# Reshaping an antibody Fv against a DUF1902 protein

The starting design is an antibody Fv that sits along a strand of its target, a DUF1902 domain-containing protein from Actinomycetes. Every structure and effect described here is predicted, and none comes from a binding measurement.

Target: MSSPRPRGAPSTLIVEVDYIEPGRWIVAIDAPGGSFSTETNAASKVEAAARAAIAEVLRVVDVELVFVGFDGRPWSPSATD

Starting design: VH: QVQLVQSGAEVKKPGSSVKVSCKASGGTISNFGVSWVRQAPGQGLEWMGWINLFFDTINYAQKFQGRVIITADESSNTAYMELNSLKSEDTAVYYCAKNNGEYIISEGTLTPGPLDIWGQGTMVTVSS VL: DIVLTQTPLSLPVSLGDQASISCRSSQSLLDSLGRNYLHWYLQKPGQSPKLLIYKASRRDSGVPDRFSGSGSGTDFTLKISRVEAEDLGVYFCSQSFTEYTVTFGAGTKLELK

Co-folded model of the target and the binder:
Amino acid sequence: MSSPRPRGAPSTLIVEVDYIEPGRWIVAIDAPGGSFSTETNAASKVEAAARAAIAEVLRVVDVELVFVGFDGRPWSPSATD
Amino acid sequence: QVQLVQSGAEVKKPGSSVKVSCKASGGTISNFGVSWVRQAPGQGLEWMGWINLFFDTINYAQKFQGRVIITADESSNTAYMELNSLKSEDTAVYYCAKNNGEYIISEGTLTPGPLDIWGQGTMVTVSS
Amino acid sequence: DIVLTQTPLSLPVSLGDQASISCRSSQSLLDSLGRNYLHWYLQKPGQSPKLLIYKASRRDSGVPDRFSGSGSGTDFTLKISRVEAEDLGVYFCSQSFTEYTVTFGAGTKLELK
Repeated sequence: MSSPRPRGAPSTLIVEVDYIEPGRWIVAIDAPGGSFSTETNAASKVEAAARAAIAEVLRVVDVELVFVGFDGRPWSPSATD
Repeated sequence: QVQLVQSGAEVKKPGSSVKVSCKASGGTISNFGVSWVRQAPGQGLEWMGWINLFFDTINYAQKFQGRVIITADESSNTAYMELNSLKSEDTAVYYCAKNNGEYIISEGTLTPGPLDIWGQGTMVTVSS
Repeated sequence: DIVLTQTPLSLPVSLGDQASISCRSSQSLLDSLGRNYLHWYLQKPGQSPKLLIYKASRRDSGVPDRFSGSGSGTDFTLKISRVEAEDLGVYFCSQSFTEYTVTFGAGTKLELK
């Protein structure tokens, strides 16, 4: 199946960040209709990975992102990198 | 909060068709997926397929391919399931249920999510 | 299709008992990102099914913490620490691992002795 063709994106998206093991971070973007996920190898790369995924799936840039951990609390790369 | 309300019970003859509606409120149908699941009397659950307008996707379970048509009308905020060539074995309660898609970029795959909100069910009885 | 085998099919209990229900998948439900696409539903008599647990271990909103899910890959368990009357009904596991095939286990009827 080719990539989905979403109808559009809100101005702010929630990004869920999950640490799996050294060198493996899961980045899941919550969008209307569902989520899409990618991974990266460092906490410092999470935002770039999220923006690349958003551009690929939603074909938009300049969206505001809110990062949360798997527990729903605010997340930043300095907390766990 | 999303709610799903289905059309009323139907009695059908073998060989005919049925079209069950599922009207959403508290949310816009283009922003989530709708699955259809049936349950024959005293039996388990059987997924029939889904539509997800956000990801522009419609999929059917192999058993129903060719007999089921799932559609959605954004203007009425309603999803539909049509089952053709009815047989007595199609006697069941038909449910619609909300689920979101889950897309994995590295795999290029989209899967249905869990069915988190269910309609009340529509009894369809097929008898001669 | 991925086959889900639930055991037991009938589980008689007394109120206050612990209960444990098994779901075994014919194929791994673990994706490349480490997530298990196994979900649990409860259908009470005369009602629509309701989601309890998603992705093996996550409780849906409003689900009491006496319900817990565990397992990975092919073997999954739903536990109820102290059965209450409102917990009686049929429990289904479900998988959504493949794009075009959602399947359910046959169900486990939780009923009073």

The prefixes H: and L: mark the heavy and light chains, each numbered sequentially; unprefixed residues belong to the target.

In CDR-H3, H:Gly101, H:Tyr103 and H:Ile105 form backbone hydrogen bonds along the stretch from Gly33 to Ser37, and the two larger side chains reach Val57 on a helix. CDR-H1 and CDR-H2 gather around Pro32 and Gly33, while CDR-L1 meets Arg24, Ile26, Ser37 and Glu39. Each variant is built from, and compared with, the best design so far, called the reference.

## 1. H:Asn52, H:Ile104 and H:Ile105

This variant has serine in place of H:Asn52 and phenylalanine in place of both H:Ile104 and H:Ile105. The asparagine hydrogen-bonds to the Gly33 backbone, H:Ile104 grazes Ser37, and H:Ile105 lies against Ser37, Ala53 and Val57.

All told, the variant is predicted to bind much more weakly. No reliable pose emerges. Serine may be too short to reach Gly33, or the rings may crowd the strand.

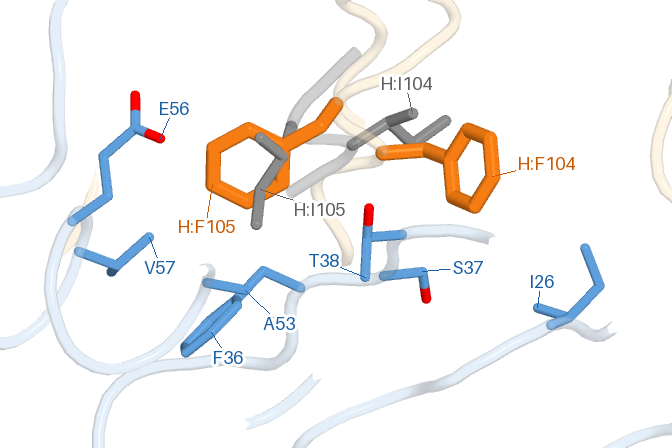
Phenylalanine in place of H:Ile104 and H:Ile105 near Ser37, Ala53 and Val57, with old side chains gray, new ones orange and target residues blue. In every panel, a dashed line is a polar contact in that particular model; the text goes by what most predictions agree on, which may be fewer bonds.

## 2. H:Phe54 and H:Tyr103

Here tyrosine stands in place of H:Phe54, which touches Pro32, Gly33 and Leu58, and threonine in place of H:Tyr103, which rests on Phe36 and Val57.

The variant is expected to bind about as well as the reference, which stays. The new tyrosine leaves Leu58 but engages Pro6 through Gly8. Threonine keeps the backbone bonds and Phe36 but loses Val57. Elsewhere, H:Phe55 reaches Pro6 and L:Arg58 pairs with Asp18. Gains and losses may cancel.

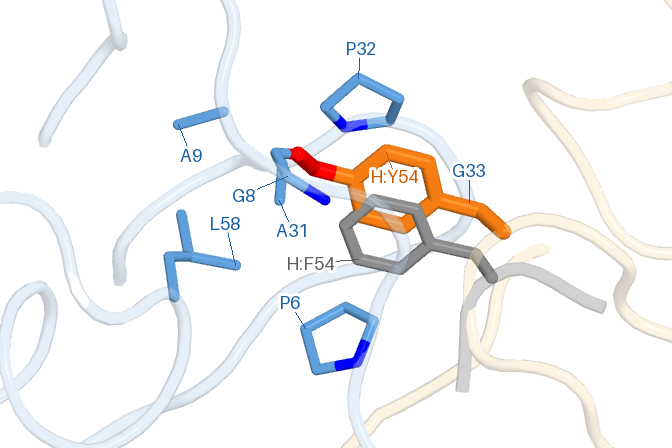
Tyrosine in place of H:Phe54, with Pro6, Gly8, Pro32 and Leu58.

## 3. H:Ser30, H:Glu102 and L:Leu33

The swaps put glutamate in place of H:Ser30, proline in place of H:Glu102 and valine in place of L:Leu33. The serine has no stable contact, H:Glu102 brushes Ser35, and the leucine covers Ile26, Ser37 and Glu39.

The prediction makes this a heavy loser for binding, with no dependable placement. Proline could distort the backbone that pairs with the target, and valine has less reach than leucine.

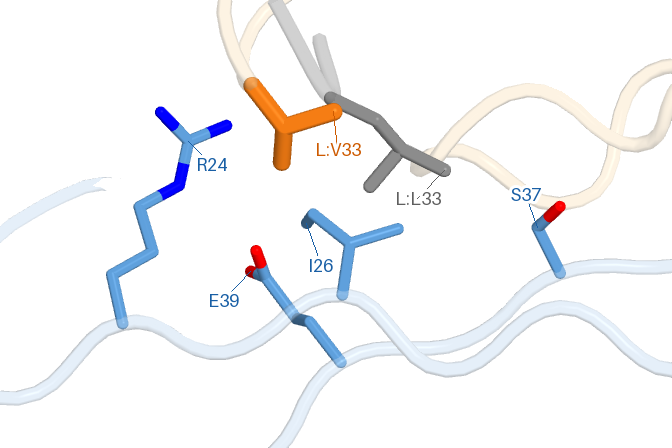
Valine in place of L:Leu33, laid onto the reference pose beside Ile26, Ser37 and Glu39.

## 4. H:Asp56 and H:Thr111

This variant carries threonine in place of H:Asp56 and isoleucine in place of H:Thr111. Neither original residue touches the target consistently.

Overall, it is predicted to bind much more strongly, and it becomes the reference. H:Thr56 hydrogen-bonds to the Arg5 backbone and lies against Arg7, although H:Phe54 gives up Gly33. Threonine offers both a hydroxyl and a methyl group, which may help secure the target's N-terminal loop. H:Ile111 makes no lasting contact, but an indirect contribution remains possible.

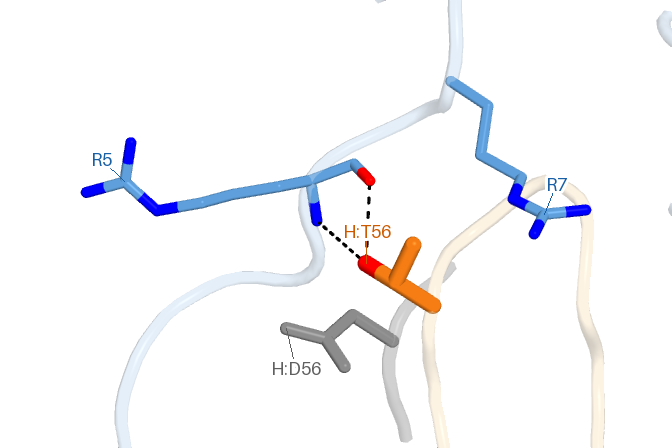
Threonine in place of H:Asp56, with Arg5 and Arg7.

## 5. H:Glu102, L:Ser32 and L:Arg35

Next come aspartate in place of both H:Glu102 and L:Ser32, and histidine in place of L:Arg35. In the current reference, the glutamate hydrogen-bonds to Ser35, the serine skims Arg24, and the arginine hydrogen-bonds to Ser37.

The variant is predicted to bind more avidly than the reference, and all three swaps carry forward. H:Asp102 keeps the Ser35 bond, L:Asp32 still only skims Arg24, and L:His35 lightly touches Ile26 and Ser37. L:Leu33 gains Thr38. These contacts do not clearly explain the improvement.

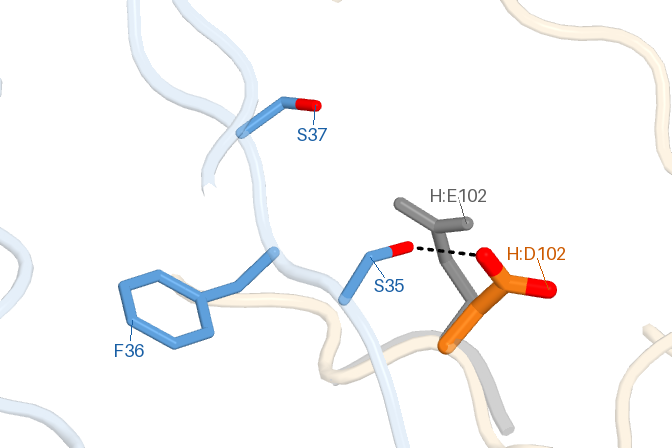
Aspartate in place of H:Glu102, beside Ser35, Phe36 and Ser37.

## 6. H:Asn31 and H:Asp102

Serine goes in place of H:Asn31, which rests on Pro32 and shares a backbone bond with Gly33. Phenylalanine goes in place of H:Asp102, the partner of Ser35.

The pair counts as a large loss in predicted binding, and the pose is unresolved. A phenyl ring cannot replace the carboxylate as a hydrogen-bond acceptor, and serine may cover less of Pro32.

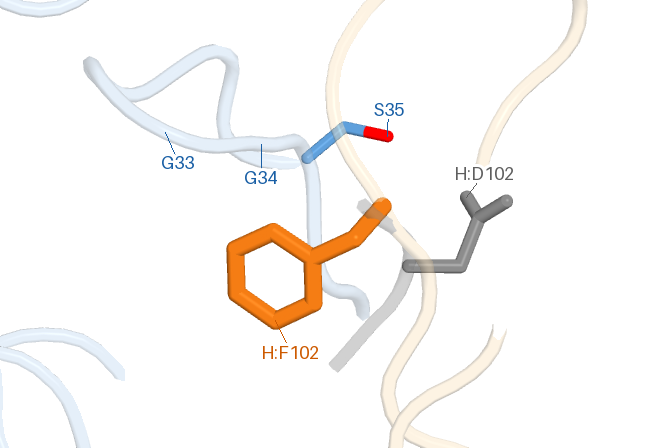
Phenylalanine in place of H:Asp102, near Gly33, Gly34 and Ser35.

## 7. H:Asn52, H:Leu53 and H:Tyr103

This variant has serine in place of H:Asn52, glutamate in place of H:Leu53 and alanine in place of H:Tyr103. The asparagine bonds to Gly33, the leucine grazes Arg7, and the tyrosine now spans Pro4, Phe36 and Val57.

Taken together, the swaps are predicted to weaken binding greatly. No convincing complex forms. Alanine would leave much of the tyrosine's space empty, though serine at H:52, shared with variant 1, is also suspect.

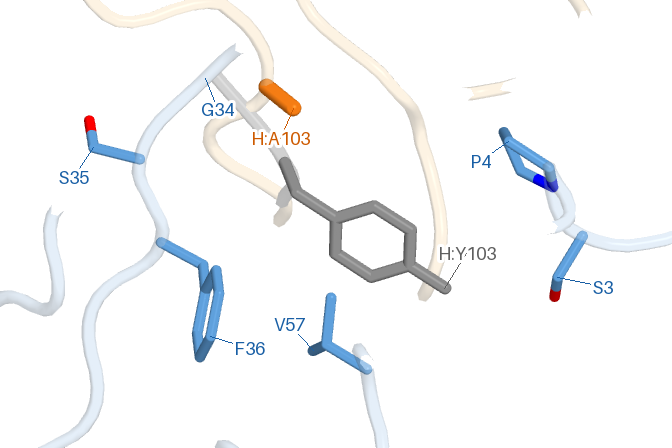
Alanine in place of H:Tyr103, laid onto the reference pose near Pro4, Phe36 and Val57.

## 8. H:Thr57 and H:Gly108

Here asparagine is in place of H:Thr57, which brushes Pro4, and tryptophan in place of H:Gly108, whose backbone bonds to Ser3.

The variant is expected to bind less avidly than the reference. The asparagine has no regular partner, tryptophan merely grazes Ser2 and Glu56, and H:Thr56 slips off Arg7. The loop may need glycine's flexibility to reach Ser3.

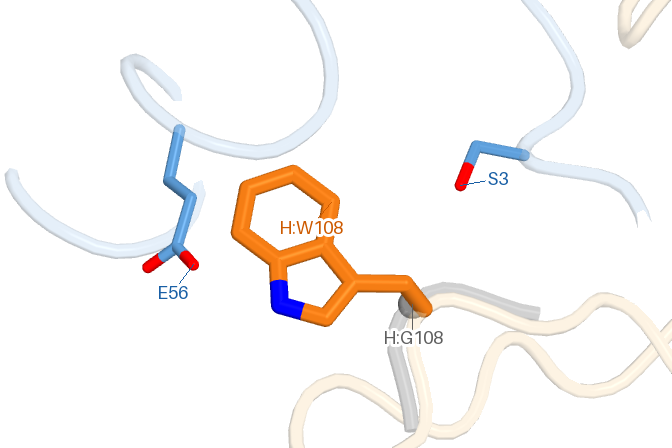
Tryptophan in place of H:Gly108, with Ser3 and Glu56.

## 9. H:Asp102, H:Tyr103 and L:His35

The swaps put arginine in place of both H:Asp102 and H:Tyr103, and phenylalanine in place of L:His35. The aspartate bonds to Ser35, the tyrosine covers Pro4, Phe36 and Val57, and the histidine sits lightly on Ile26 and Ser37.

By prediction, this is a major setback for binding, with no trustworthy pose. Adjacent positive charges probably suit neither the acid's site nor the nonpolar patch.

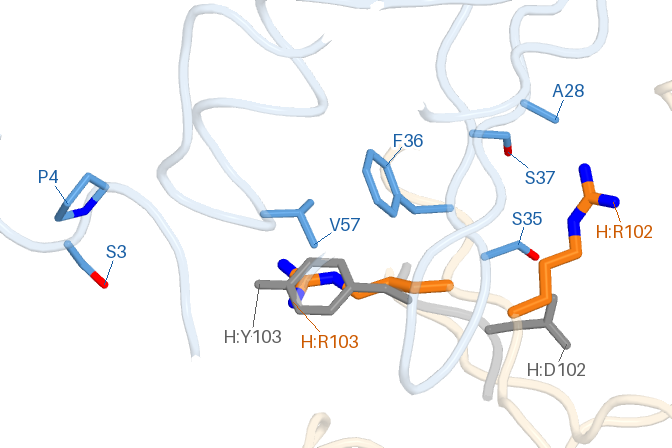
Arginine in place of H:Asp102 and H:Tyr103, near Pro4, Ser35, Phe36 and Val57.

## 10. H:Phe55, H:Tyr103 and H:Thr109

This variant carries methionine in place of H:Phe55, phenylalanine in place of H:Tyr103 and lysine in place of H:Thr109. H:Phe55 nestles among Pro4, Pro6, Gly33, Val57 and Leu58. The tyrosine shares Pro4 and Val57 and adds Phe36, while the threonine has no steady partner.

All told, predicted binding is weaker. Methionine only skims Arg5 and Gly33, and lysine finds no partner. H:Phe103 keeps Val57 and its Ser35 backbone bond but loses Pro4 and Phe36, and H:Gly108 releases Ser3. A flexible methionine may fill the hydrophobic site less well than a flat ring.

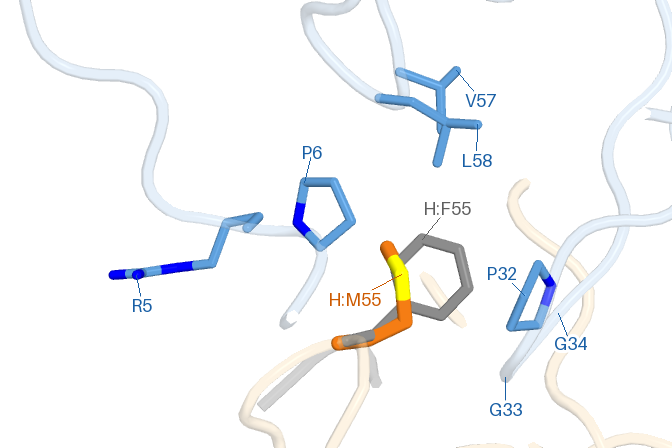
Methionine in place of H:Phe55, with Arg5, Gly33, Val57 and Leu58.

## 11. H:Thr56, H:Leu110 and L:Leu33

Next are valine in place of H:Thr56, arginine in place of H:Leu110 and aspartate in place of L:Leu33. The threonine holds Arg5 and Arg7, H:Leu110 touches Pro4, and L:Leu33 lies across Ile26 and Ser37 through Glu39.

The variant is predicted to bind far less avidly than the reference, and its position is uncertain. Valine lacks threonine's hydroxyl, arginine brings charge to a nonpolar contact, and aspartate could repel Glu39.

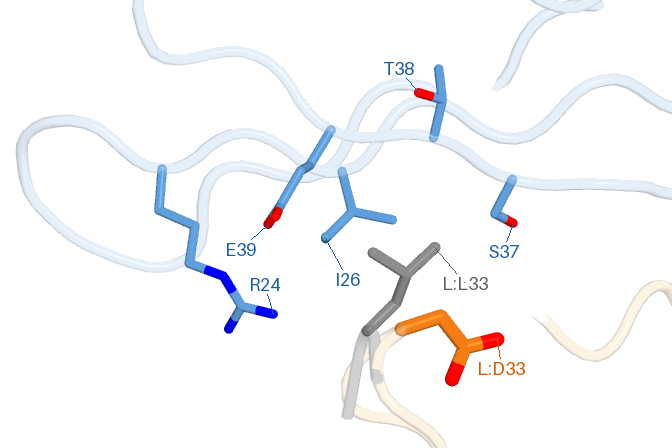
Aspartate in place of L:Leu33, laid onto the reference pose beside Arg24, Ile26 and Glu39.

## 12. H:Tyr103 and H:Leu110

Glycine goes in place of H:Tyr103 and arginine in place of H:Leu110. Both original residues touch Pro4, and the tyrosine also meets Phe36 and Val57.

This combination is a steep loser in predicted binding, yielding no credible pose. It probably strips hydrophobic cover from Pro4, and glycine may loosen the paired backbone.

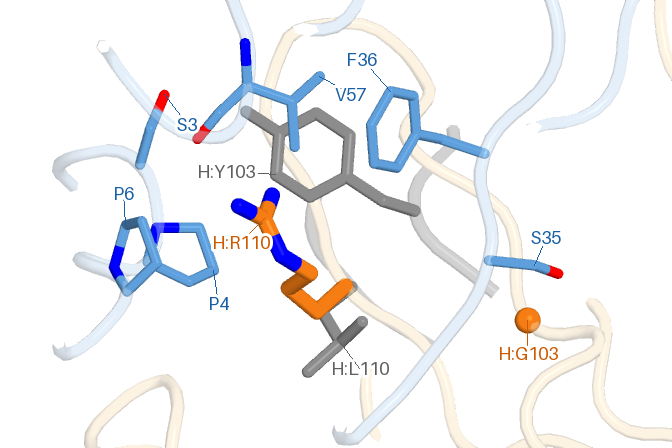
Glycine in place of H:Tyr103 and arginine in place of H:Leu110, laid onto the reference pose near Pro4, Phe36 and Val57.

## 13. H:Phe55 and H:Ile105

This variant has tyrosine in place of H:Phe55, which sits between the N-terminal prolines and the helix, and threonine in place of H:Ile105, which now contacts Phe36 and Val57.

Altogether, it is predicted to bind much more weakly, and no firm pose results. Each swap brings a hydroxyl to a greasy surface, where burial without a partner could be costly.

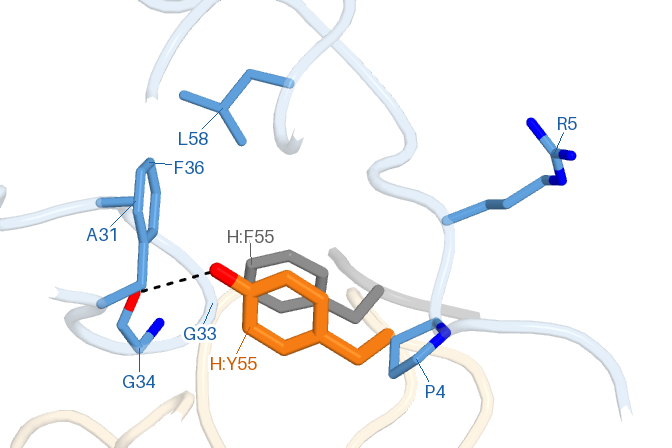
Tyrosine in place of H:Phe55, near Pro4, Gly33, Phe36 and Leu58.

## 14. H:Phe54 and H:Gly101

Here leucine stands in place of both H:Phe54 and H:Gly101. The phenylalanine contacts Pro6, Gly8, Pro32 and Leu58, and the glycine backbone bonds to Gly33 and Ser35.

The variant is expected to bind much less avidly than the reference. Its placement is unreliable. Leucine may cover the prolines less well than a ring, or added bulk at H:101 may disturb neighboring contacts.

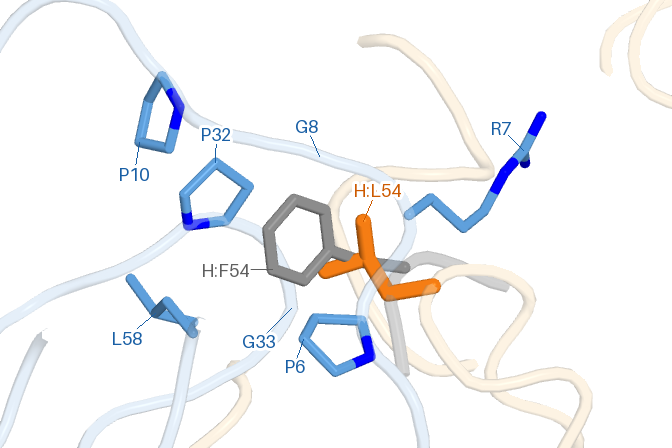
Leucine in place of H:Phe54, laid onto the reference pose among Pro6, Gly8, Pro32 and Leu58.

## 15. H:Ser30, H:Asp102 and H:Ile105

The swaps put glutamate in place of H:Ser30, serine in place of H:Asp102 and leucine in place of H:Ile105. These positions respectively graze Arg7, bond to Ser35, and rest on Phe36 and Val57.

The computed verdict is a severe loss of binding, with no settled pose. Losing the acid at H:102 or isoleucine's strand-favoring branching could matter, as could the glutamate shared with variant 3.

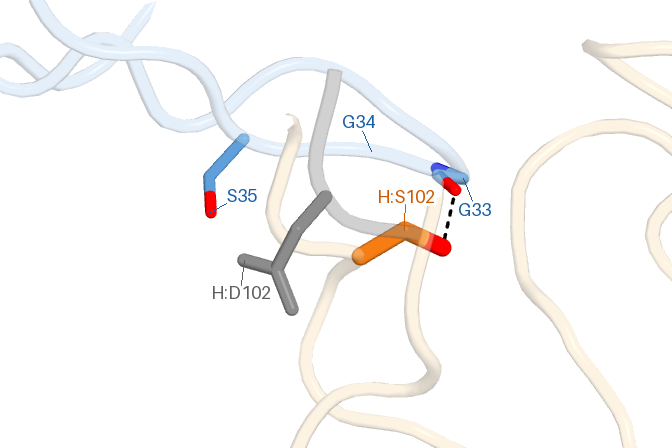
Serine in place of H:Asp102, near Gly33, Gly34 and Ser35.

## 16. H:Phe55, H:Gly101 and L:Gly34

This variant carries leucine in place of H:Phe55, tyrosine in place of H:Gly101 and threonine in place of L:Gly34. The phenylalanine bridges the N-terminal loop and helix, H:Gly101 bonds to Gly33 and Ser35, and L:Gly34 brushes Arg24.

All told, predicted binding is far weaker. The leucine and threonine make no stable contacts. Tyrosine keeps the backbone bonds and lies along Gly33 to Ser35, and CDR-H3 regains Ser37 and Ala53. However, H:Asn31 loses Pro32, while H:Asn52 and H:Phe54 lose their bonds to Gly33 and Arg7. The bulkier CDR-H3 may be accommodated at the other loops' expense.

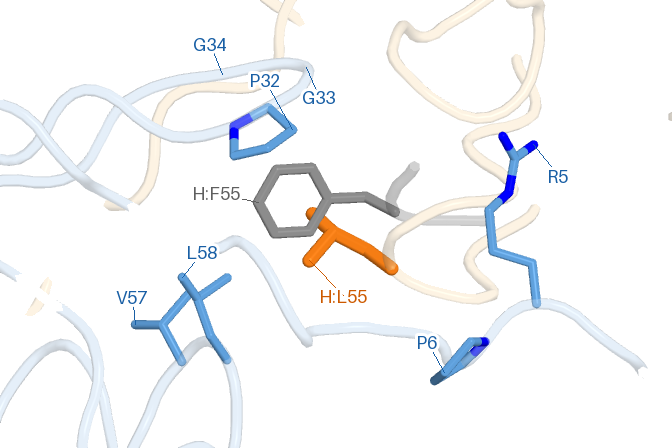
Leucine in place of H:Phe55, with Pro6, Gly33, Val57 and Leu58.

## What the target favors

The best design is variant 5, which adds H:Asp102, L:Asp32 and L:His35 to the H:Thr56 and H:Ile111 of variant 4. It is predicted to bind far more strongly than the starting design, although its modelled interface is only moderately certain.

Final design: VH: QVQLVQSGAEVKKPGSSVKVSCKASGGTISNFGVSWVRQAPGQGLEWMGWINLFFTTINYAQKFQGRVIITADESSNTAYMELNSLKSEDTAVYYCAKNNGDYIISEGTLIPGPLDIWGQGTMVTVSS VL: DIVLTQTPLSLPVSLGDQASISCRSSQSLLDDLGHNYLHWYLQKPGQSPKLLIYKASRRDSGVPDRFSGSGSGTDFTLKISRVEAEDLGVYFCSQSFTEYTVTFGAGTKLELK

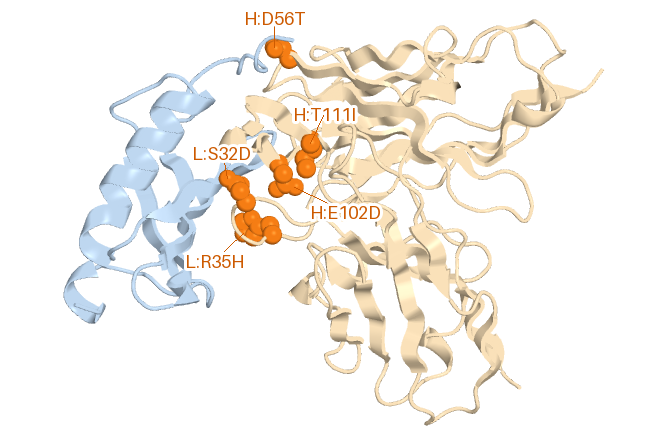
The final complex, with the target pale blue, the binder pale orange and side chains that differ from the start as orange spheres.

Because swaps came in groups, preferences at single positions are inferences. The predictions favor a CDR-H3 backbone paired with Gly33 and Ser35, with glycine at H:101 and an acid at H:102. Asparagines at H:31 and H:52 hold Pro32 and Gly33.

The surface formed by Pro4, Pro6, Phe36, Val57 and Leu58 appears to want hydrophobic cover from an aromatic ring at H:54, phenylalanine at H:55, isoleucine at H:105 and leucine at H:110. Tyrosine suits H:103, though threonine was tolerated in one early combination. The N-terminal loop takes hydrogen bonds from H:Thr56 and H:Gly108, plus a salt bridge from framework H:Glu74 to Arg7. On the light chain, L:Leu33 covers Ile26 and the neighboring strand.

The predictions argue against charging or sharply trimming these hydrophobic side chains, adding bulk at H:Gly101 or H:Gly108, and removing the acid beside Ser35.